# Redesigning a Minibinder for a YkgJ Family Cysteine Cluster Protein

The target is a YkgJ family cysteine cluster protein from Bacteroidales, and the binder is a 90-residue minibinder. Every structure and every binding outcome described here was computed from models, and none was measured at the bench.

Target sequence: MTDIQEISVKSGIRPSECSCEKCKNLCRTPCLGTPEDINKLLEAGYGNRLTPVLWGVGMLVGLTDKPIKMVQPRLENNGWCTFRQPNGLCELHDKGLKPTEGKLATHKPKPNGWSLKKDITWLVAKRWLPLQGMF

Starting binder sequence: MSELEEAIKHKVKRMLGDDRIKLRDIEIEELDRFENDDYNIISALVRVKDKRYRLVVKYGKDVSEDDVVKVFKKGSGKKAAAIEVNLREL

Predicted structure:
């Protein structure tokens, strides 16, 4: 089972093809990928659009004592993802390369029974925990 | 120095996790705000001694900047789940 399939099952959220204005604006934020997602971007030649980051949300919500180091699509100075196109859609969409958080992005309400441990962002972030110290 | 800038220094210090770094070692060189209909973004250029970082904070419209300040100063808080925080070295 792929990372996105497991995360989709655990979160209760399925991939969306929505291009509404709300979904477009989700692409301005960090679009977190699992290590599997990022390896695919590297293999496709996008290494110069990726950057090491420290993800600090886990500390604020009490899930971790430290930030989680990741490699993710670069956010520009205004907070927009490097892959966001002028029309608001993700450059990676038609290539099938959107990171997991981007593929599962939705403007719909959270599913019944949602908890922080089932949140897509956390489920993606925790995939990076085994790699701390390796890069 | 604003309350937001002080709060950012606290959060950055915690994220770096190096006891040799003091709050006085952290300078906010740029601080910009962006927004759309759905969320607010704070983007800061932060110098820590001889290194520079970009901090990007996203939070929803139901979260205030004061909420961000409080969460960053305390290190946690009830609205923290609605606050995204990323720090990258430049």

## The site

The target offered a mostly greasy surface. Its strand T51–W55 ran into a helix holding G56, V57, M59 and L60, and around these lay polar loop residues such as T29, R74, L75 and N77, with acidic E101 nearby.

The starting binder laid its strand 4 beside the target strand: V85 and L87 shared backbone hydrogen bonds with target G56 and L54. Binder K11, V71, F72 and A80 gathered around target L60, and M15 touched L54, G56 and P67. At the rim, the side chains of binder S43 and R88 hydrogen-bonded to the backbones of target N77 and L75. Binder E84 sat uncomfortably near target E101, since both are negative.

Each step below was judged against the template, meaning the best design so far.

## Step 1: F34Y/N36T

This step made two swaps in binder strand 1, F34Y and N36T, and it came out behind in the prediction. F34 had rested against target N78, whereas Y34 moved to R28. N36 had held no lasting contact, and T36 gained one with N25. Binder I41 lost its touch on G79, which may have offset those gains. The template stayed as it was.

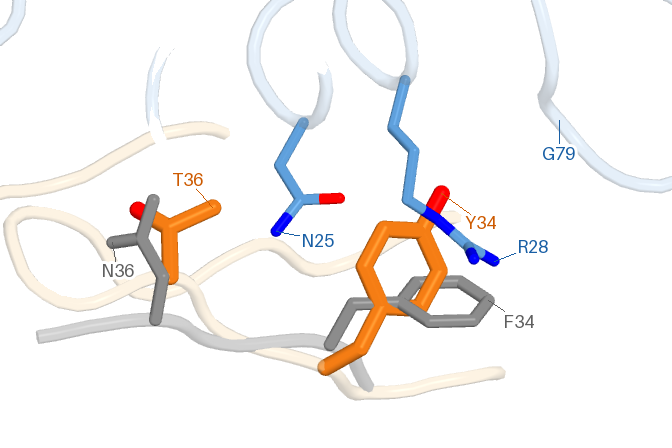
F34Y/N36T near target N25, R28 and G79, with the old binder laid onto the new pose: old side chains gray, new ones orange, target residues blue. Only one of the repeated predictions is pictured each time, with dashes for its possible hydrogen bonds; the text counts only contacts that most of the models share.

## Step 2: E84N/R88K

Two strand 4 swaps, E84N and R88K, were made together, and predicted affinity was far lower. In the template, E84 faced the like charge of target E101, and R88 hydrogen-bonded to the backbone of L75. The variant had no dependable predicted placement, so its contacts cannot explain the drop or say which swap mattered. Neither was kept.

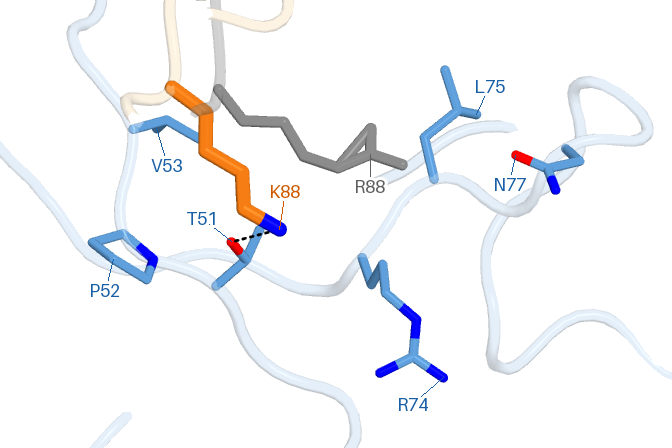
R88K in strand 4, with target residues T51, P52, V53, R74, L75 and N77.

## Step 3: R54P/F72Y

With R54P in strand 3 and F72Y in helix 2, the design came out far behind in the prediction. R54 had hydrogen-bonded to target N77, and F72 had lain against L60. No trustworthy pose emerged for the variant. Proline is rigid and lacks the backbone N–H that strands use for pairing, so R54P may have disturbed the binder's own fold, though F72Y was never tested apart from it. The template was unchanged.

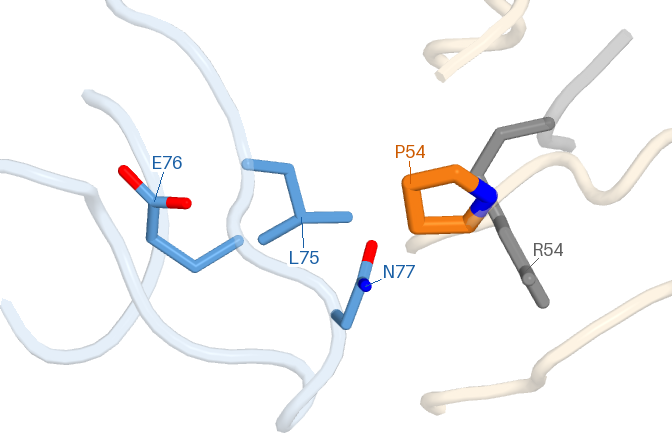
R54P in strand 3, with target residues L75, E76 and N77.

## Step 4: K11Y/R14K/D38S/K58R

Four swaps went in at once: K11Y and R14K in helix 1, D38S in a loop and K58R in strand 3. Predicted affinity fell far below the template's. Yet Y11 kept the hydrogen bond to the backbone of G56 and touched M59 as well as L60, K14 met M59 more firmly, and R58 added a hydrogen bond to T29. S38 made only fleeting contact with the target, as D38 had. Binder M15 lost G56 and I41 lost G79, but these small losses hardly account for so large a drop. All four swaps were dropped.

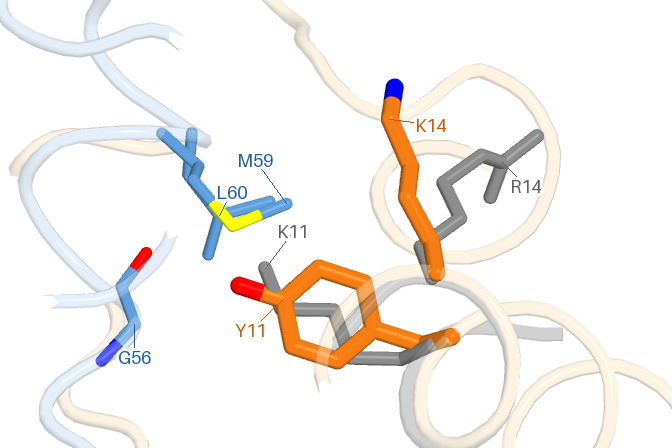
K11Y and R14K in helix 1, with target residues G56, M59 and L60.

## Step 5: N36D/V56I/N86T/R88K

This step combined N36D in strand 1, V56I in strand 3, and N86T and R88K in strand 4; it too came out far behind in the prediction. Before the change, V56 touched target L75, R88 held that residue's backbone, and N86 lightly brushed P30 and V53–W55. The variant had no reliable modelled pose, so the cause stays open. R88K had now appeared in two large drops, each time with company. The template carried on unaltered.

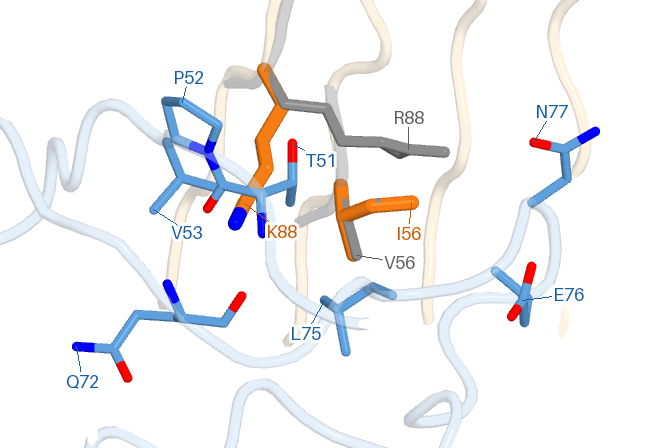
R88K and V56I laid onto the earlier design's pose, with target residues T51, P52, V53, Q72, L75, E76 and N77.

## Step 6: K11Q/D37P/G60F/N86T

K11Q in helix 1, D37P in a loop, G60F in strand 3 and N86T in strand 4 were tried together, and the design came out ahead in the prediction. Q11 gave up the hydrogen bond to G56 but stayed against L60. T86 turned light brushes into firm contact with V53 and W55, perhaps because threonine's methyl group suits greasy neighbors better than asparagine's amide. P37 and F60 had no firm target contact yet. The gain came despite lost contacts from binder S43 and R54 to N77, and no variant separated the four swaps. All four joined the template.

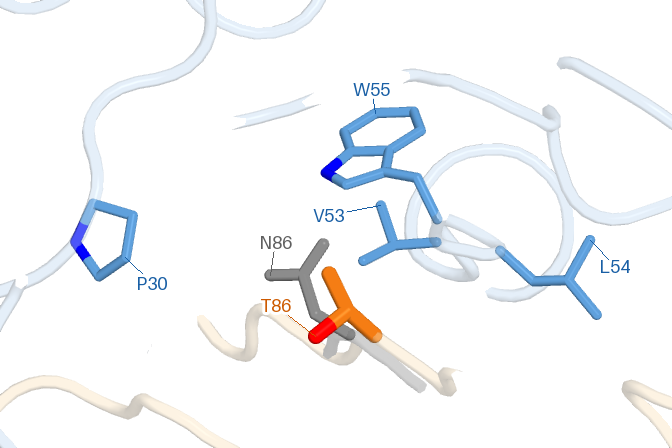
N86T in strand 4, with target residues P30, V53, L54 and W55.

## Step 7: S76V/V85Y

S76V, in a loop, and V85Y, in strand 4, left the design behind the template in the prediction. V76 grazed L60 much as S76 had. Y85 kept the backbone pairing with G56, added a side-chain hydrogen bond to that residue's backbone, and reached V57 and L60. On contacts alone this looked like a gain, so they do not explain the result, although binder R14 did lose M59. The template kept S76 and V85.

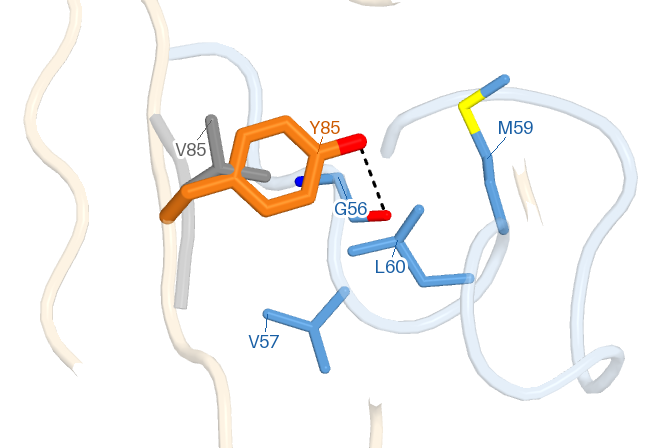
V85Y in strand 4, with target residues G56, V57, M59 and L60.

## Step 8: A81L/V85A

A81L, in a loop, was paired with V85A, in strand 4, and predicted affinity was far lower. L81 reached V61, W114 and L116, where A81 had made only slight contact. A85 kept the backbone pairing with G56 but lost the side-chain contact. Alanine is smaller than valine and probably covered less of the greasy surface there, though the two swaps cannot be separated. Neither was carried forward.

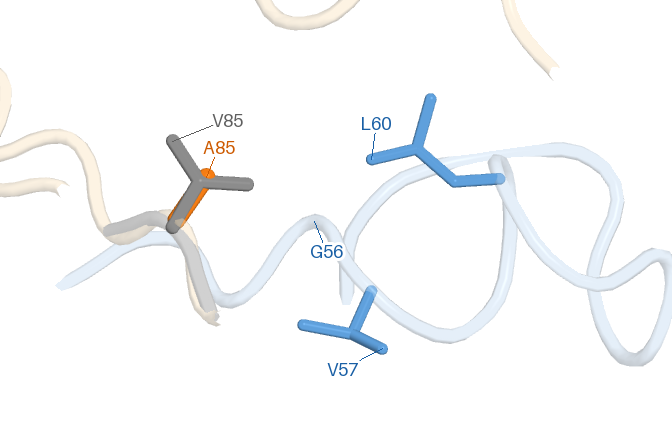
V85A in strand 4, with target residues G56, V57 and L60.

## Step 9: F34Y/A80M

Here F34Y returned, now alongside A80M in a loop, and the pair came out behind in the prediction. Y34 settled on G79, where F34 had only grazed N77. M80 kept L60 and added V61, but binder V85 lost its side-chain contact with G56. The bulkier methionine may have crowded its surroundings. The template held.

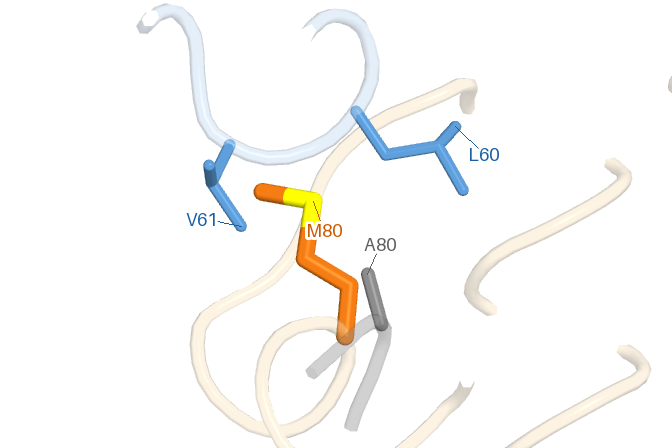
A80M in its loop, with target residues L60 and V61.

## Step 10: Q11F/L87F

Two phenylalanines were introduced, Q11F in helix 1 and L87F in strand 4, and the design fell far behind in the prediction. Q11 had rested on target L60, while L87 had both touched L54 and paired with its backbone. No dependable pose was found for the variant, so the contacts offer no explanation. Q11 and L87 stayed.

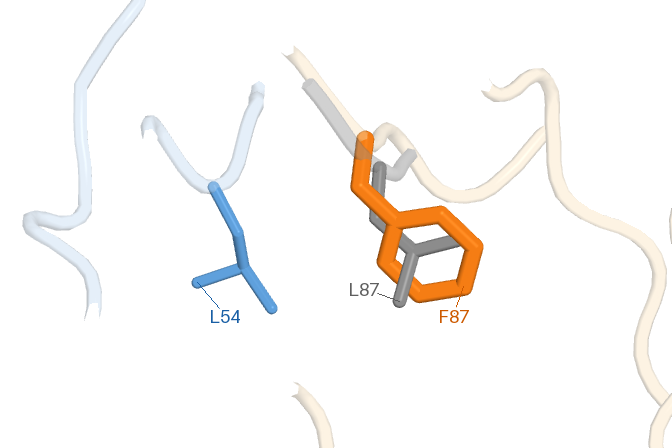
L87F in strand 4, with target residue L54.

## Step 11: E35D/E84M

With E35D in strand 1 and E84M in strand 4, predicted affinity was higher. Residue 35 had no steady target contact before or after. E84 had touched V57 while sitting near the like charge of E101; M84 kept V57 and added P30. Replacing a negative charge with a neutral, greasy side chain probably eased that repulsion, although E35D was not tested separately. Binder S43 and R54 also regained contacts with N77. Both swaps entered the template.

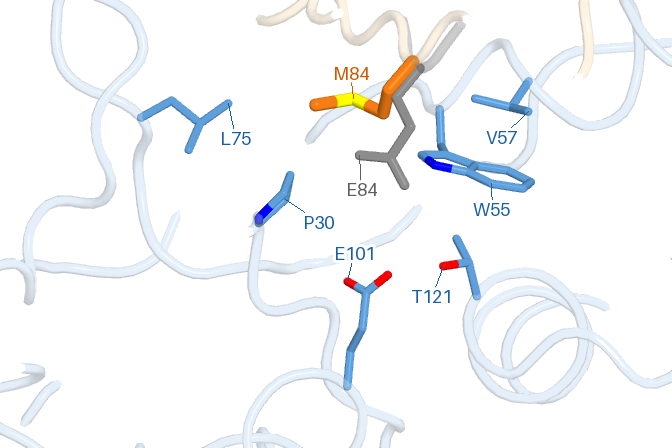
E84M in strand 4, with target residues P30, W55, V57, L75, E101 and T121.

## Step 12: D38Q/R88Q

D38Q, in a loop, and R88Q, in strand 4, came out ahead together in the prediction. D38 had formed a salt bridge with target R28; Q38 instead hydrogen-bonded to the backbone of K108. Q88 kept the side-chain hydrogen bond to the backbone of L75 and touched T51, V53, R74 and L75. Losing a positive charge beside R74 may have helped. The binder also shifted on the target, bringing F34 to R28, N36 to L26 and the backbone of D35 to N25, so the credit cannot be divided. The template took both swaps.

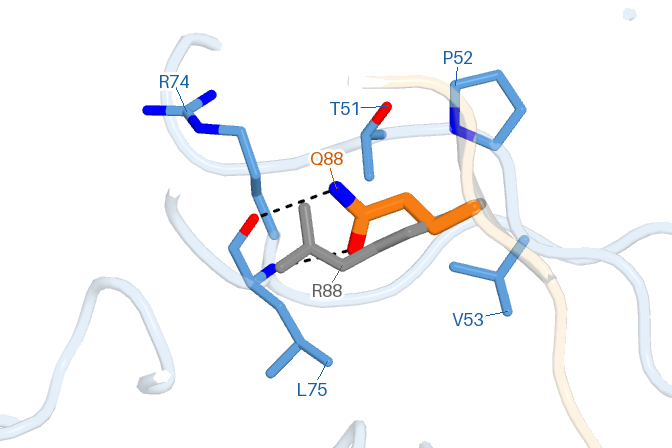
R88Q in strand 4, with the old binder laid onto the new pose and target residues T51, P52, V53, R74 and L75.

## Step 13: R52K/A80L

R52K in strand 3 and A80L in a loop gave a lower predicted affinity. R52 had only skimmed N77, and K52 held nothing steady. L80 touched G58 and V61 but no longer L60, the residue A80 had covered. The larger side chain may not have fitted in the same place. Both swaps were set aside.

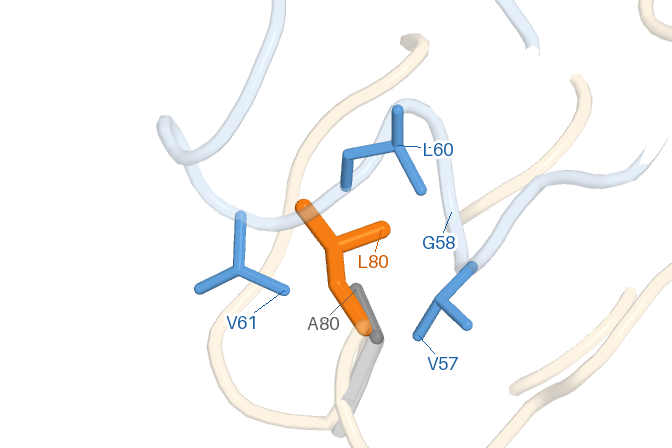
A80L in its loop, with target residues V57, G58, L60 and V61.

## Step 14: R54E/A81F/L87F/Q88E

This step joined R54E in strand 3, A81F in a loop, and L87F and Q88E in strand 4, and it landed far behind in the prediction. E54 lost the hydrogen bond to the backbone of N77, and F81 kept L116 but not W114. F87 retained both the contact and the backbone pairing with L54. E88 hydrogen-bonded to T51 but gave up L75, and losing that polar anchor may have contributed. The template remained in place.

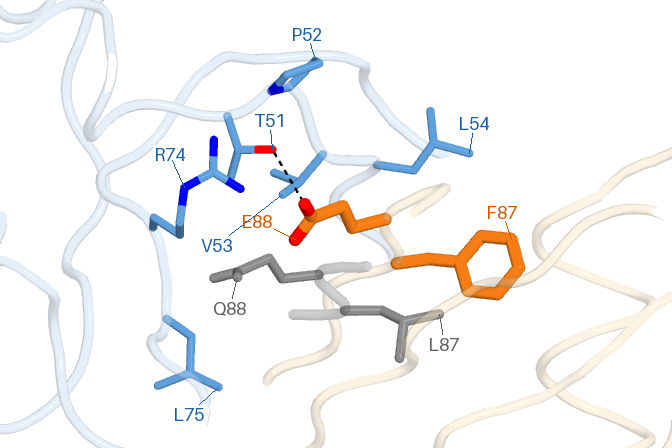
Q88E and L87F in strand 4, with target residues T51, P52, V53, L54, R74 and L75.

## Step 15: Q11F/P37K/D62Y/A81F

Q11F in helix 1 was combined with three loop swaps, P37K, D62Y and A81F; the design came out behind in the prediction. F11 touched G56 as well as L60, and F81 traded W114 for V61 and a backbone pairing with L116. K37 kept H107 but lost K22, perhaps because two positive charges repel. Y62 gave up the salt bridge between D62 and K110 for contacts around W114. None of the four was retained.

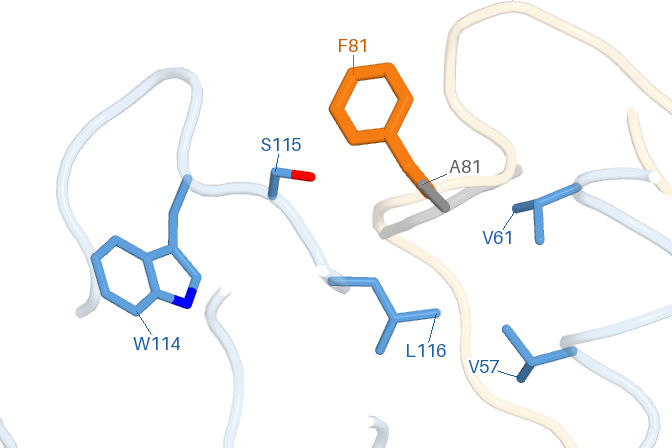
A81F in its loop, with target residues V57, V61, W114, S115 and L116.

## Step 16: I41M/D62P

I41M in strand 2 and D62P in a loop also came out behind in the prediction. M41 kept T29 and added R28. P62 had no steady contact, and because proline carries no charge, the salt bridge to K110 was gone, a plausible cost. Binder D35 lost its backbone hydrogen bond to N25 as well. The template still held I41 and D62.

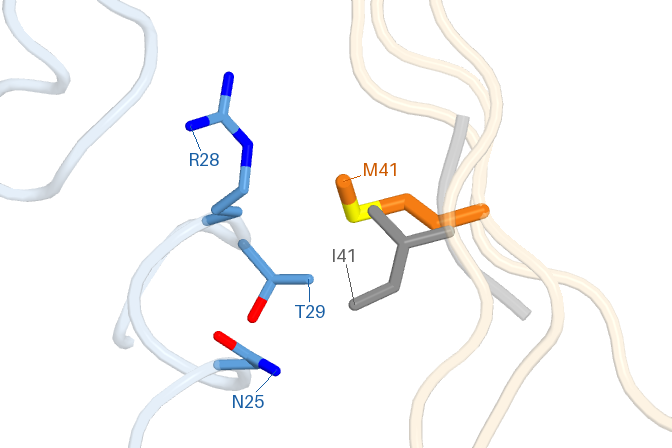
I41M in strand 2, with target residues N25, R28 and T29.

## Step 17: F60W/A82E/V85I/L87Y

Four swaps were combined: F60W in strand 3, A82E in a loop, and V85I and L87Y in strand 4. Predicted affinity was lower. W60 kept F60's contacts with K110 and W114, Y87 kept L54, and E82 gained a salt bridge with K110. However, I85 lost its side-chain contact with G56, and binder M15 let go of L54 and G56. Less greasy contact there may have outweighed the new charge pair. No swap was kept.

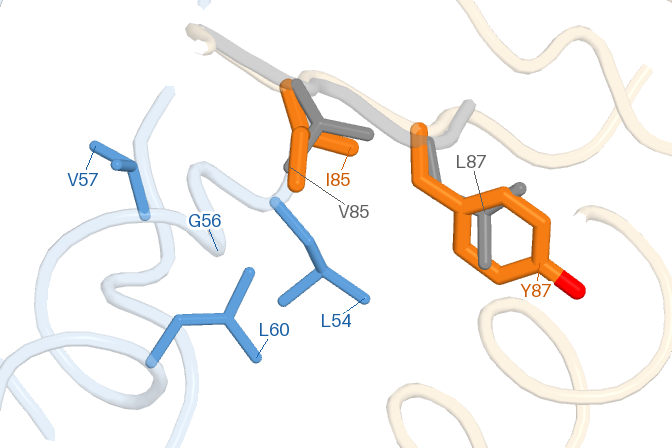
V85I and L87Y in strand 4, with target residues L54, G56, V57 and L60.

## Step 18: F34Y/Y39F

F34Y in strand 1 and Y39F in strand 2 moved a hydroxyl from one ring to the other, in effect, and the design came out level with the template in the prediction. Y34 kept R28 and added N25, while F39 still grazed L26 but not D119. Both positions stayed aromatic, which may be why so little changed. The template was left alone.

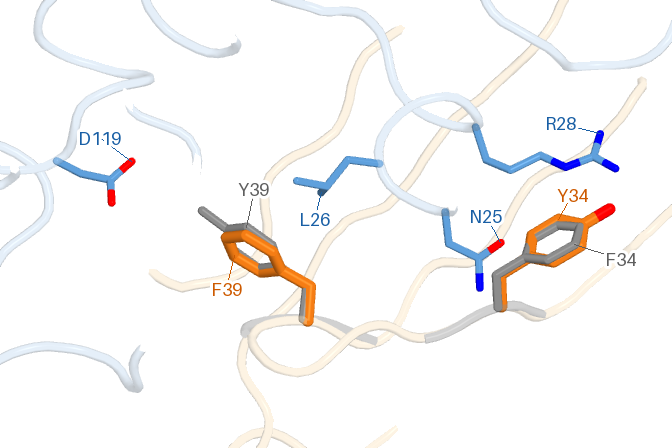
F34Y and Y39F, with target residues N25, L26, R28 and D119.

## The final design

The best design was the template set at step 12. It carried K11Q, E35D, D37P, D38Q, G60F, E84M, N86T and R88Q, and its predicted affinity was far higher than the starting binder's.

Final binder sequence: MSELEEAIKHQVKRMLGDDRIKLRDIEIEELDRFDNPQYNIISALVRVKDKRYRLVVKYFKDVSEDDVVKVFKKGSGKKAAAIMVTLQEL

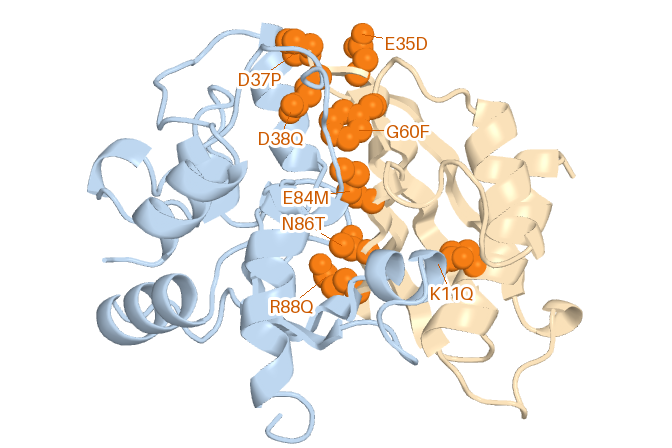
The whole final complex, with the target pale blue, the binder pale orange, and side chains that differ from the start shown as orange spheres.

## What this target wants from a binder

The predictions favor a strand laid along target L54–G56. Binder V85 and L87 supply the backbone pairing, and medium-sized greasy side chains served best there: alanine, isoleucine and tyrosine at 85, and phenylalanine and tyrosine at 87, all appeared in designs that fell behind, though always with other swaps.

Beside them, a neutral, greasy residue at 84 suits V57 and avoids the negative charge of E101, while threonine at 86 suits V53 and W55. Position 88 wants a side chain that holds the backbone of L75. Glutamine did so in the final design; lysine and glutamate appeared only in large drops.

Around L60, the predictions favor glutamine at 11 and a small alanine at 80. Alanine also looks safest at 81, since larger residues never came out ahead. At the rim, D62 pairs with K110, and both swaps that removed it fell behind. Phenylalanine at 60 covers K110 and W114, and position 34 accepts either phenylalanine or tyrosine in the final setting.

The main things to avoid are negative charge near E101, proline within strand 3, and bulk added just because it makes more contacts. Most of these lessons come from combined swaps, so they are best treated as leads to test one at a time.